Side-chain swaps in an antibody Fv against an actinomycete YCII-related protein

The target, a YCII-related domain-containing protein from Actinomycetes: MTAPSLPHNDTVFVLTVTYNAPLKRVDELLQAHRDWLDSHFSSGLFLASGPRVPRTGGVILARAADRADVEALILTDPFVLGGVAYYDIVQFHPTRGPFAEPLVTGATVEQA

The starting Fv: VH: QVQLVQSGAEVKKPGASVKVSCKASGYTSLIYRITWVRQAPGQGLEWMGWIIDPIGKTNYAQRLQGRVTMTTDTSTSTAYMELRSLRSDDTAVYYCARHKLPIRRSDLRKPTPWGQGTLVTVSS VL: DIQMTQSPSSLSASVGDRVTITCRASQSIDNFVNWYQQKPGKAPKLLISAASNLMSGVPSRFSGSGSGTDFTLTISSLQPDDFATYYCQQTFSDPATFGQGTKLEIK

Predicted complex (target, then binder):
Amino acid sequence: MTAPSLPHNDTVFVLTVTYNAPLKRVDELLQAHRDWLDSHFSSGLFLASGPRVPRTGGVILARAADRADVEALILTDPFVLGGVAYYDIVQFHPTRGPFAEPLVTGATVEQA
Amino acid sequence: QVQLVQSGAEVKKPGASVKVSCKASGYTSLIYRITWVRQAPGQGLEWMGWIIDPIGKTNYAQRLQGRVTMTTDTSTSTAYMELRSLRSDDTAVYYCARHKLPIRRSDLRKPTPWGQGTLVTVSS
Amino acid sequence: DIQMTQSPSSLSASVGDRVTITCRASQSIDNFVNWYQQKPGKAPKLLISAASNLMSGVPSRFSGSGSGTDFTLTISSLQPDDFATYYCQQTFSDPATFGQGTKLEIK
């Protein structure tokens, strides 16, 4: 089977968001950032997200065709546009655990 | 490798306006913060404000609020700073600086190019 | 507005000397401080961001430290190219104010 013809992605991206500005500046952009997240949850590109503990940033789980698509996407994050955060990107193959198959099959978790 | 070229020196009378341009050459990223800083003769640096290209969001120093307008033309990679109602204490060299907004950790260490400066002299 | 007070305002030193320039913020600003070098007739050059992050292409003899209100720029062994005026800048809140500058002159 050729890689371009696979019917689903077999990798997931862990996007670690790190704040590099004071929290008051981050908070000013937080609603815009959440709206941006919601649009990508709706499309199925983002699978889950949440704040880091302690509050130093956030984490986003994404399923995308390739790394370049994820890199292009994060350019549109209001946190990046506002200069208050940067990303680290880890790509992995989910192979073990009860969520390994749902993560790679593209199954959409219902939005709340 | 981004180079910033500013418009030439200007001599203005009190009450006039000046519009300084800052054109980037060499191509890098799609999103920039352009900060304007001025320096009166023999004095230190004064932050004026910034604009984010291409979204156009701005923030100005309070003491300049109402007199300054910053704009960009994304198609020409040019930023503009207009200062109105000029006074003699607006005499300064005006600098633009173009900061690549950090997307990844490595971006935090990338250089910030500055324009060569534009002398604006306000005298009657 | 946050005030940034640099010390000293001027300094004479010889090639090879260790030089320390300090900057004090009027309130706690975590590590949100930049350091700049400016030579006569030239635009400022960013040396250090976030108090201690050395910018790409800046010689390793430059270093920055501090957090809260007190910040230091150190040149470990002064070179002829280092004679300039140095500015700190807080980036904690707009307006992102500069210190008044420290002129470093050859002795």
């Amino acid at each position: 089977m050729t890689a371009p013809s696979l019917p689903h992605n077999d990798t997931v991206f862990v996007l670690t968001v790190t704040y590099n500005a004071p929290l008051k500046r981050v908070d000013e952009l937080l609603q815009a950032h959440r709206d941006w997240l919601d649009s990508h949850f709706s499309s199925g590109l983002f699978l889950a997200s949440g704040p880091r503990v302690p509050r130093t940033g956030g984490v986003i789980l994404a399923r995308a065709a390739d790394r370049a698509d994820v890199e292009a996407l994060i350019l549109t994050d209001p946190f990046v546009l506002g200069g208050v955060a940067y990303y680290d990107i880890v790509q992995f193959h989910p192979t073990r655990g009860p969520f390994a198959e749902p993560l790679v099959t593209g199954a959409t978790v219902e939005q709340a | 490798q981004v180079q910033l070229v500013q418009s030439g020196a200007e001599v203005k009378k009190p009450g006039a306006s000046v519009k300084v341009s800052c054109k980037a050459s060499g191509y890098t990223s799609l999103i920039y913060r352009i900060t304007w800083v001025r320096q009166a003769p023999g004095q230190g640096l004064e932050w004026m404000g910034w604009i984010i290209d291409p979204i156009g969001k701005t923030n100005y120093a309070q003491r300049l609020q109402g007199r300054v307008t910053m704009t960009t033309d994304t198609s020409t990679s040019t930023a503009y700073m207009e200062l109105r109602s000029l006074r003699s204490d607006d005499t300064a060299v005006y600098y633009c600086a173009r900061h690549k907004l950090p997307i990844r950790r490595s971006d935090l260490r990338k250089p910030t190019p500055w324009g060569q400066g534009t002398l604006v002299t306000v005298s009657s | 507005d946050i005030q940034m007070t640099q010390s000293p305002s001027s300094l004479s030193a010889s090639v090879g000397d260790r030089v320390t320039i300090t900057c004090r913020a009027s309130q706690s600003i975590d590590n949100f401080v930049n350091w700049y070098q400016q030579k006569p007739g030239k635009a400022p050059k960013l040396l250090i961001s976030a108090a201690s992050n050395l910018m790409s292409g800046v010689p390793s003899r430059f270093s920055g430290s501090g957090s809260g209100t007190d910040f230091t720029l150190t040149i470990s062994s002064l070179q002829p190219d280092d004679f300039a005026t140095y500015y700190c800048q807080q980036t904690f809140s707009d307006p992102a104010t500069f210190g008044q500058g420290t002129k470093l002159e050859i002795k």

Numbering is sequential along each chain. Binder residues carry VH or VL, and unprefixed residues are the target's. All structures and binding changes here are computed predictions, not observations.

The site spans a loop at N20 to P22, the basic helical pair K24 and R25, a stretch from R67 to G83 that includes the hydrophobic I74, L75, V80 and L81, and a strand from A85 to I89. CDR-H3 lies along the strand, the VH loops converge on L81, and VL covers N20 to R25. Each step modifies the working design, the best one so far.

Step 1. VH L101F + L108M changes CDR-H3 leucines that rest on L81 and Y86, respectively. Predicted binding is sharply down against the starting design. The model cannot place the variant reliably. A bulky ring or a flexible methionine may fit less well than leucine, but the effects cannot be separated.

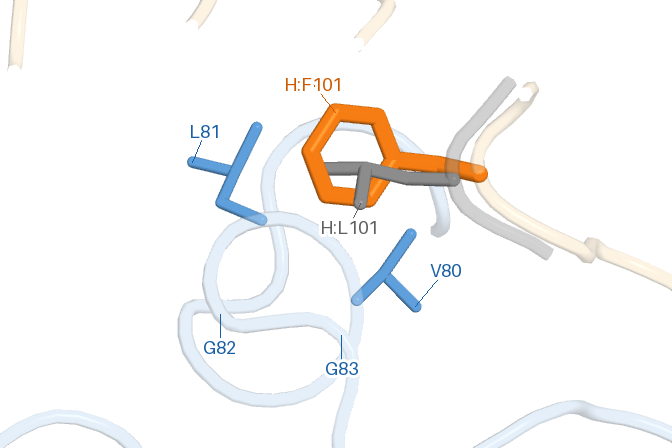
VH L101F beside target V80, L81, G82 and G83, with the old side chain gray, the new one orange and target residues blue. Each close-up shows one of several predicted models, with close polar atoms joined by dashes; the discussion ignores those that don't recur across predictions.

Step 2. VH I31A + I103L alters a CDR-H1 contact with L81 and a CDR-H3 residue that sits against I74 and L75 while hydrogen-bonding to Y87, backbone to backbone. With these swaps the Fv ends up a weaker predicted binder. Its pose is uncertain. Alanine may leave L81 less covered, and leucine lacks the beta branch that suits strand pairing; either could contribute.

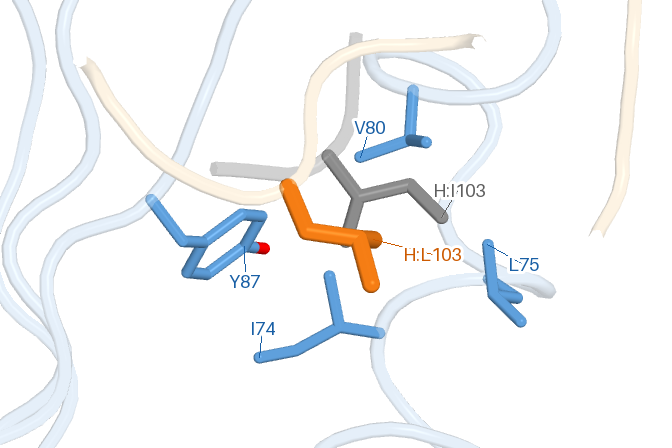
VH I103L with target I74, L75, V80 and Y87.

Step 3. VH R104V + VL F92W + VL S93W spans both CDR3 loops. VH R104 forms a salt bridge with E71, close to the like-charged R67. VL F92 lies against P22 and makes a backbone hydrogen bond to R25, which VL S93 only grazes. The combination is predicted to be a looser binder than the working design. No dependable pose emerges. Valine cannot keep the salt bridge, and adjacent tryptophans may crowd CDR-L3.

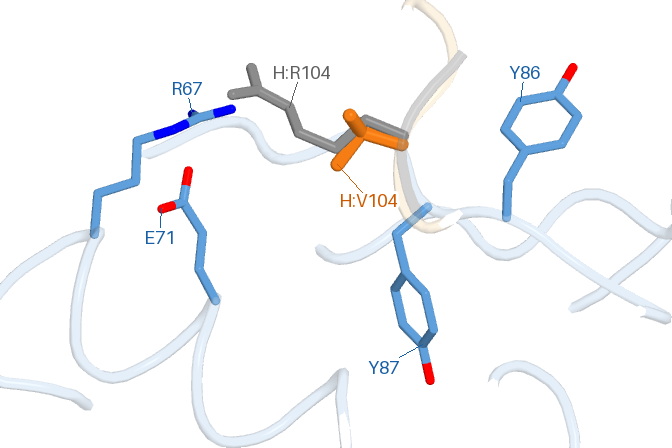
VH R104V with target R67, E71, Y86 and Y87.

Step 4. VH I103L + VL D94F changes the isoleucine against I74 and L75 and the CDR-L3 aspartate that pairs with R25. Predicted binding is tentatively reduced. The binding geometry is unresolved. Phenylalanine offers R25 no countercharge, a plausible cost, though the leucine may share responsibility.

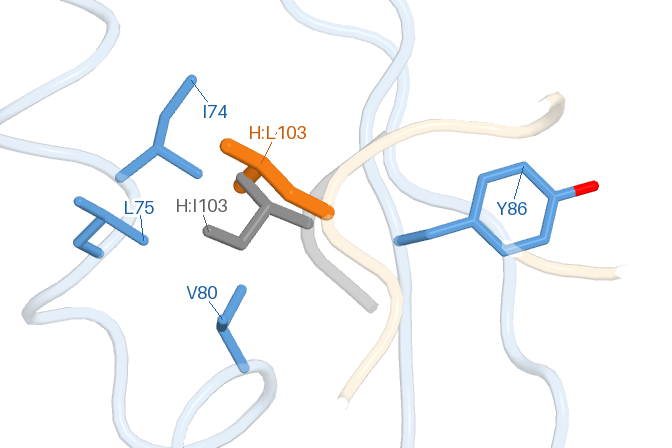
VH I103L with target I74, L75, V80 and Y86.

Step 5. VH P102I replaces a CDR-H3 proline in light contact with N20, V80, A85 and Y86. The prediction places it about level with the working design, which is kept. Isoleucine settles against Y86, while the salt bridge from VL D94 to R25 disappears. The gain and loss may offset each other.

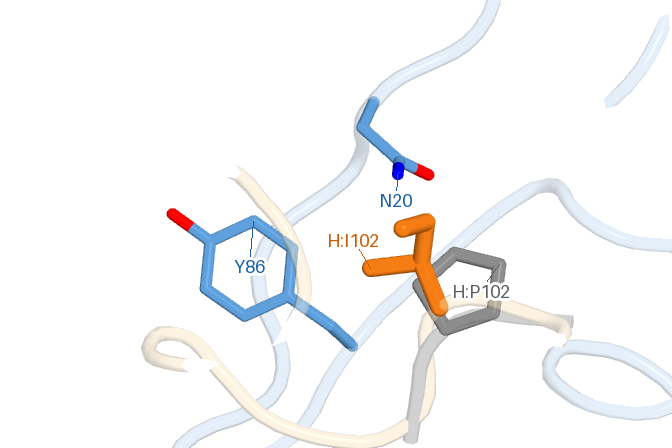
VH P102I with target N20 and Y86.

Step 6. VH P102S puts a small polar residue in place of the same proline. The variant's predicted affinity sinks far below that of the working design. It finds no convincing placement. Proline and isoleucine are both nonpolar and restrict the backbone, so serine may leave the loop too mobile or too polar beside Y86.

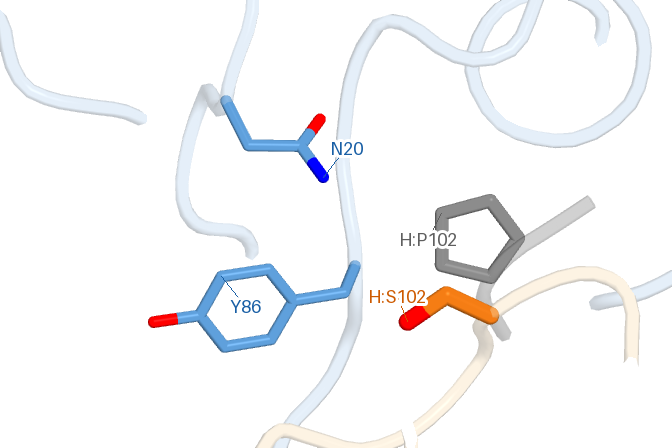
VH P102S with target N20 and Y86.

Step 7. VH L101H + VL F32L changes the leucine on L81 and the CDR-L1 ring that covers N20, A21 and P22. Computed binding is down by a wide margin. The complex cannot be modelled with confidence. Histidine brings polarity to a hydrophobic patch, and leucine gives up a flat face suited to proline; either might explain the drop.

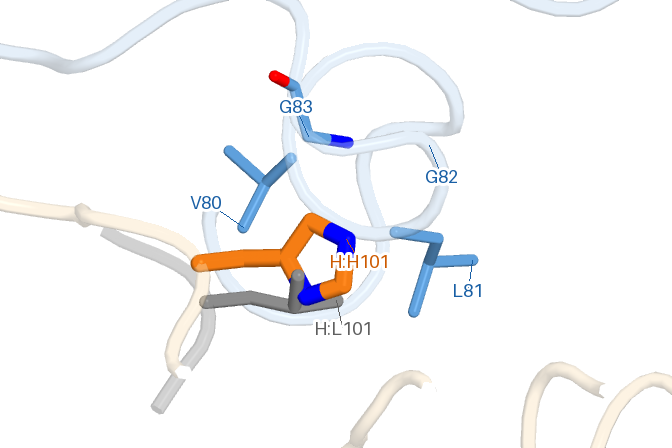
VH L101H with target V80, L81, G82 and G83.

Step 8. VL D30E + S93D changes a CDR-L1 aspartate with no persistent target contact and the CDR-L3 serine that brushes R25. Swap these in and the Fv is predicted to be a stronger binder, so it becomes the working design. VL D93 lies against K24 and forms a salt bridge with it, while VL E30 stays clear of the target. Matching the basic helix with another acid is the likely benefit, although neither swap is tested alone.

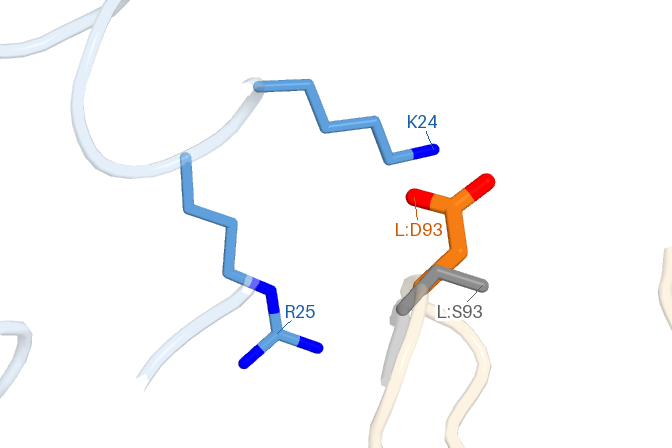
VL S93D with target K24 and R25.

Step 9. VH L101F + VL T91V changes a leucine that now only skims V80, L81 and G83, and a CDR-L3 threonine that makes a backbone hydrogen bond to R25. The pair is expected to make a looser binder than the working design. The phenylalanine presses against L81, G82 and G83, but the valine loses the hydrogen bond and hardly reaches R25. The lost bond may outweigh the added packing, or the ring itself may be a poor fit, as is also possible in step 1.

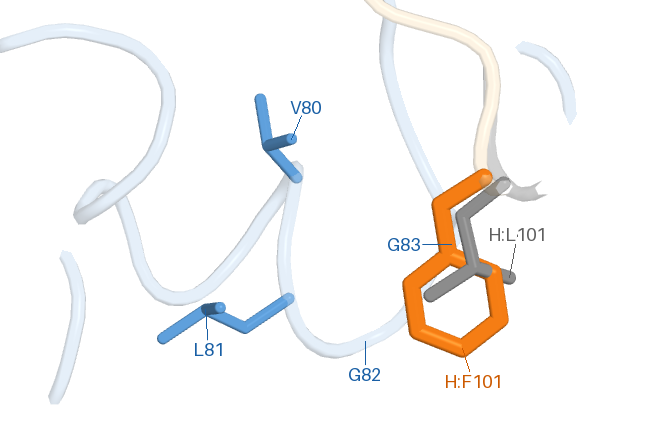
VH L101F with target V80, L81, G82 and G83.

Step 10. VH I55L + VL F92E changes a CDR-H2 residue now at the fringe of L81 and the ring against P22. Modelled binding is tentatively reduced, and by a large amount. There is no trustworthy pose. Stripping the ring from P22 looks the more disruptive change, but this pair alone cannot show that.

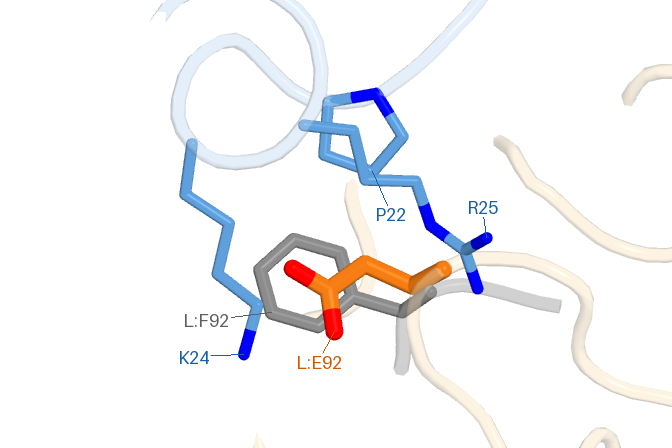
VL F92E with target P22, K24 and R25.

Step 11. VL F92E now comes alone, at the position that covers P22 and hydrogen-bonds to R25 through the backbone. The model puts it far below the working design. Its placement is again uncertain, and this swap is enough to account for step 10. Despite the nearby K24 and R25, the position seems to need a nonpolar face for P22 more than a charge.

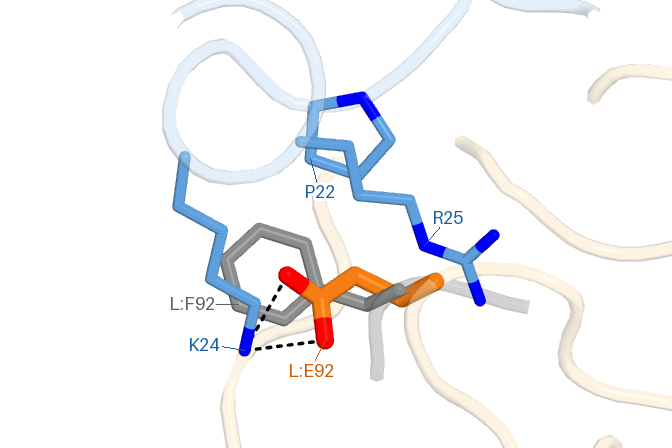
VL F92E on its own, with target P22, K24 and R25.

Step 12. VH L108H replaces the leucine resting on Y86. Computed affinity falls well below that of the working design. The model settles on no clear pose. A polar, planar histidine presumably cannot reproduce leucine's hydrophobic fit against the tyrosine ring.

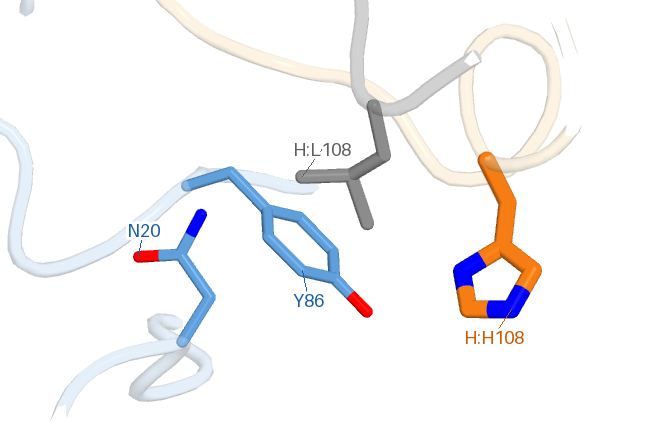
VH L108H with target N20 and Y86.

Step 13. VH R33Y replaces a CDR-H1 arginine that sits near the like-charged R25 and, in the starting design, hydrogen-bonds to the G82 backbone. Predicted binding is steeply down. The variant cannot be positioned with any certainty, and the contacts do not explain the loss. Any relief of charge repulsion may be outweighed by a rigid ring that fits poorly here.

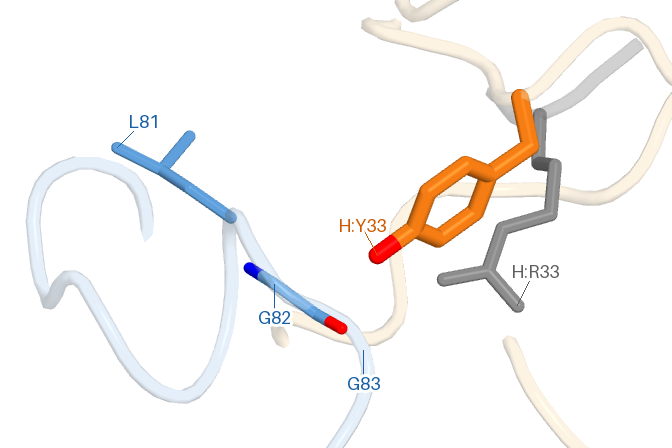
VH R33Y laid onto the earlier design's pose, with target L81, G82 and G83.

Step 14. VH D53N + L101I + S106E changes a CDR-H2 aspartate and a CDR-H3 serine, neither in steady contact with the target, and the leucine skimming V80, L81 and G83. The Fv comes out a stronger predicted binder, and all three swaps carry forward. Isoleucine keeps the same light contacts, and the other two remain off the target. The contacts leave the gain unexplained, and no one swap can take the credit.

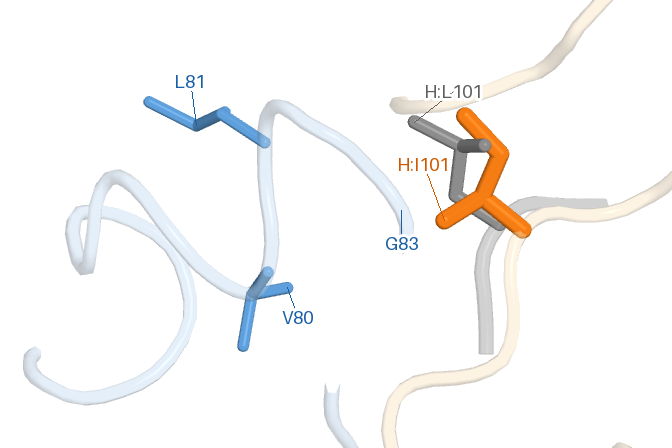
VH L101I with target V80, L81 and G83.

Step 15. VH P102I returns on the updated design, where the proline grazes N20, A85 and Y86. It is predicted to loosen binding relative to the working design. Isoleucine again meets Y86, and VH I101 gains contact with V80, so the contacts offer no clear reason. Compared with step 5, the result suggests that tolerance here depends on the surrounding loop.

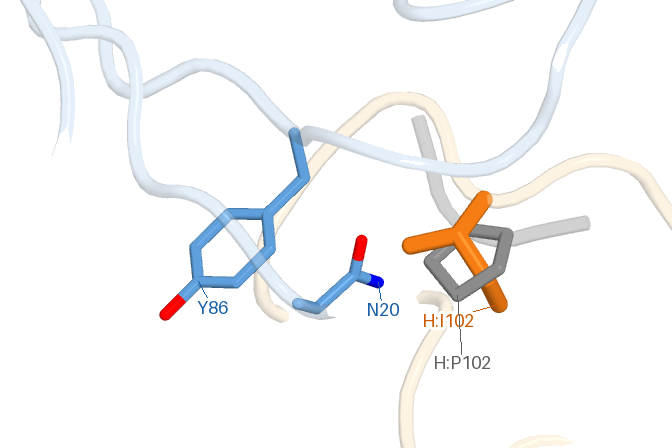
VH P102I with target N20 and Y86.

Step 16. VH I52L changes a CDR-H2 residue in marginal contact with L81 and G82. Predicted binding is tentatively improved, and the variant becomes the working design. Leucine fits against G82. Glycine leaves its backbone exposed, and branching one carbon farther out probably lets leucine reach that surface better.

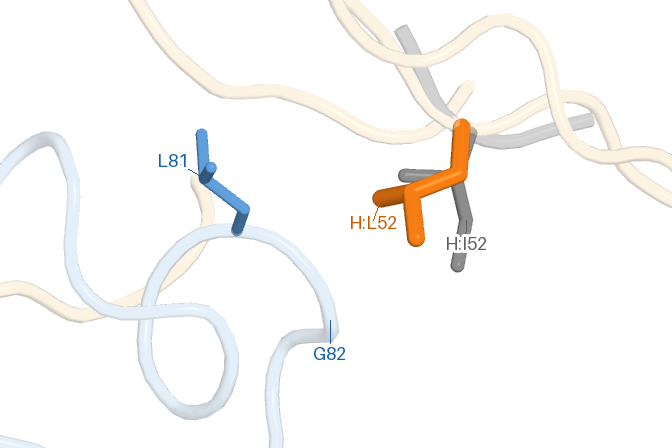
VH I52L with target L81 and G82.

Step 17. VH P102A + VH I103L + VL D94E changes the proline brushing N20, V80, A85 and Y86, the isoleucine on L75 that pairs with Y87, and the aspartate bridging to R25. The prediction places it far below the working design. Leucine keeps the backbone bond and meets both I74 and L75, but alanine only grazes A85 and Y86, and glutamate loses the salt bridge. VH P54 also leaves L81, and VH R104 loses its packing and backbone hydrogen bond with Y87. These scattered losses suggest shifted loops, with no single swap identifiable as the cause.

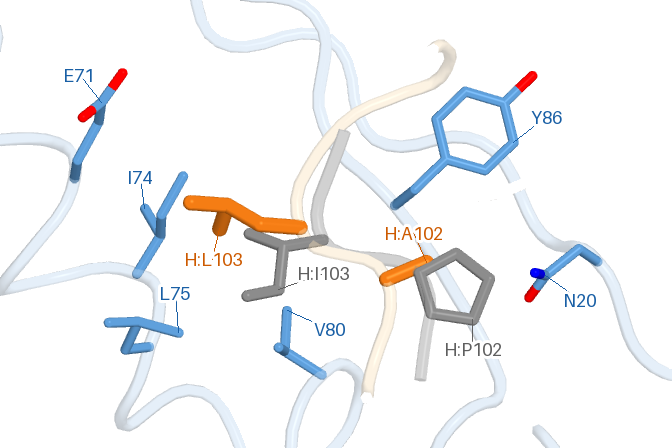
VH I103L + P102A with target N20, E71, I74, L75, V80 and Y86.

The best design is that of step 16, carrying VH I52L + D53N + L101I + S106E and VL D30E + S93D. It is predicted to bind far better than the start, with moderate confidence in the interface.

Its sequence: VH: QVQLVQSGAEVKKPGASVKVSCKASGYTSLIYRITWVRQAPGQGLEWMGWILNPIGKTNYAQRLQGRVTMTTDTSTSTAYMELRSLRSDDTAVYYCARHKIPIRREDLRKPTPWGQGTLVTVSS VL: DIQMTQSPSSLSASVGDRVTITCRASQSIENFVNWYQQKPGKAPKLLISAASNLMSGVPSRFSGSGSGTDFTLTISSLQPDDFATYYCQQTFDDPATFGQGTKLEIK

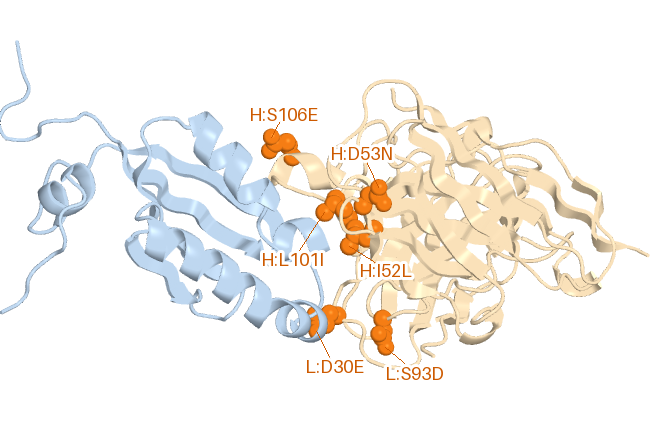
The final complex, with the target pale blue, the binder pale orange and side chains that differ from the start as orange spheres.

Against this target, the predictions favor aliphatic cover for L81 to G83, supplied by VH I31, L52, P54 and I101. Along the strand they favor proline at VH 102, isoleucine at VH 103 against L75 and paired with Y87, and leucine at VH 108 on Y86. Arginines at VH 104 and 105 meet the acids E71 and D88. On the VL side, phenylalanines at 32 and 92 cover P22, the backbone bonds from 91 and 92 hold R25, and aspartates at 93 and 94 pair with K24 and R25.

The clearest swaps to avoid, each predicted to be very costly alone, are VH P102S, VH L108H, VH R33Y and VL F92E. VH L101F, VH I103L and changes to VL D94 fare poorly too, but only appear in combinations. Overall, the predictions favor keeping the nonpolar contacts, refining their shape, and adding charge only where it meets a partner without displacing one of them.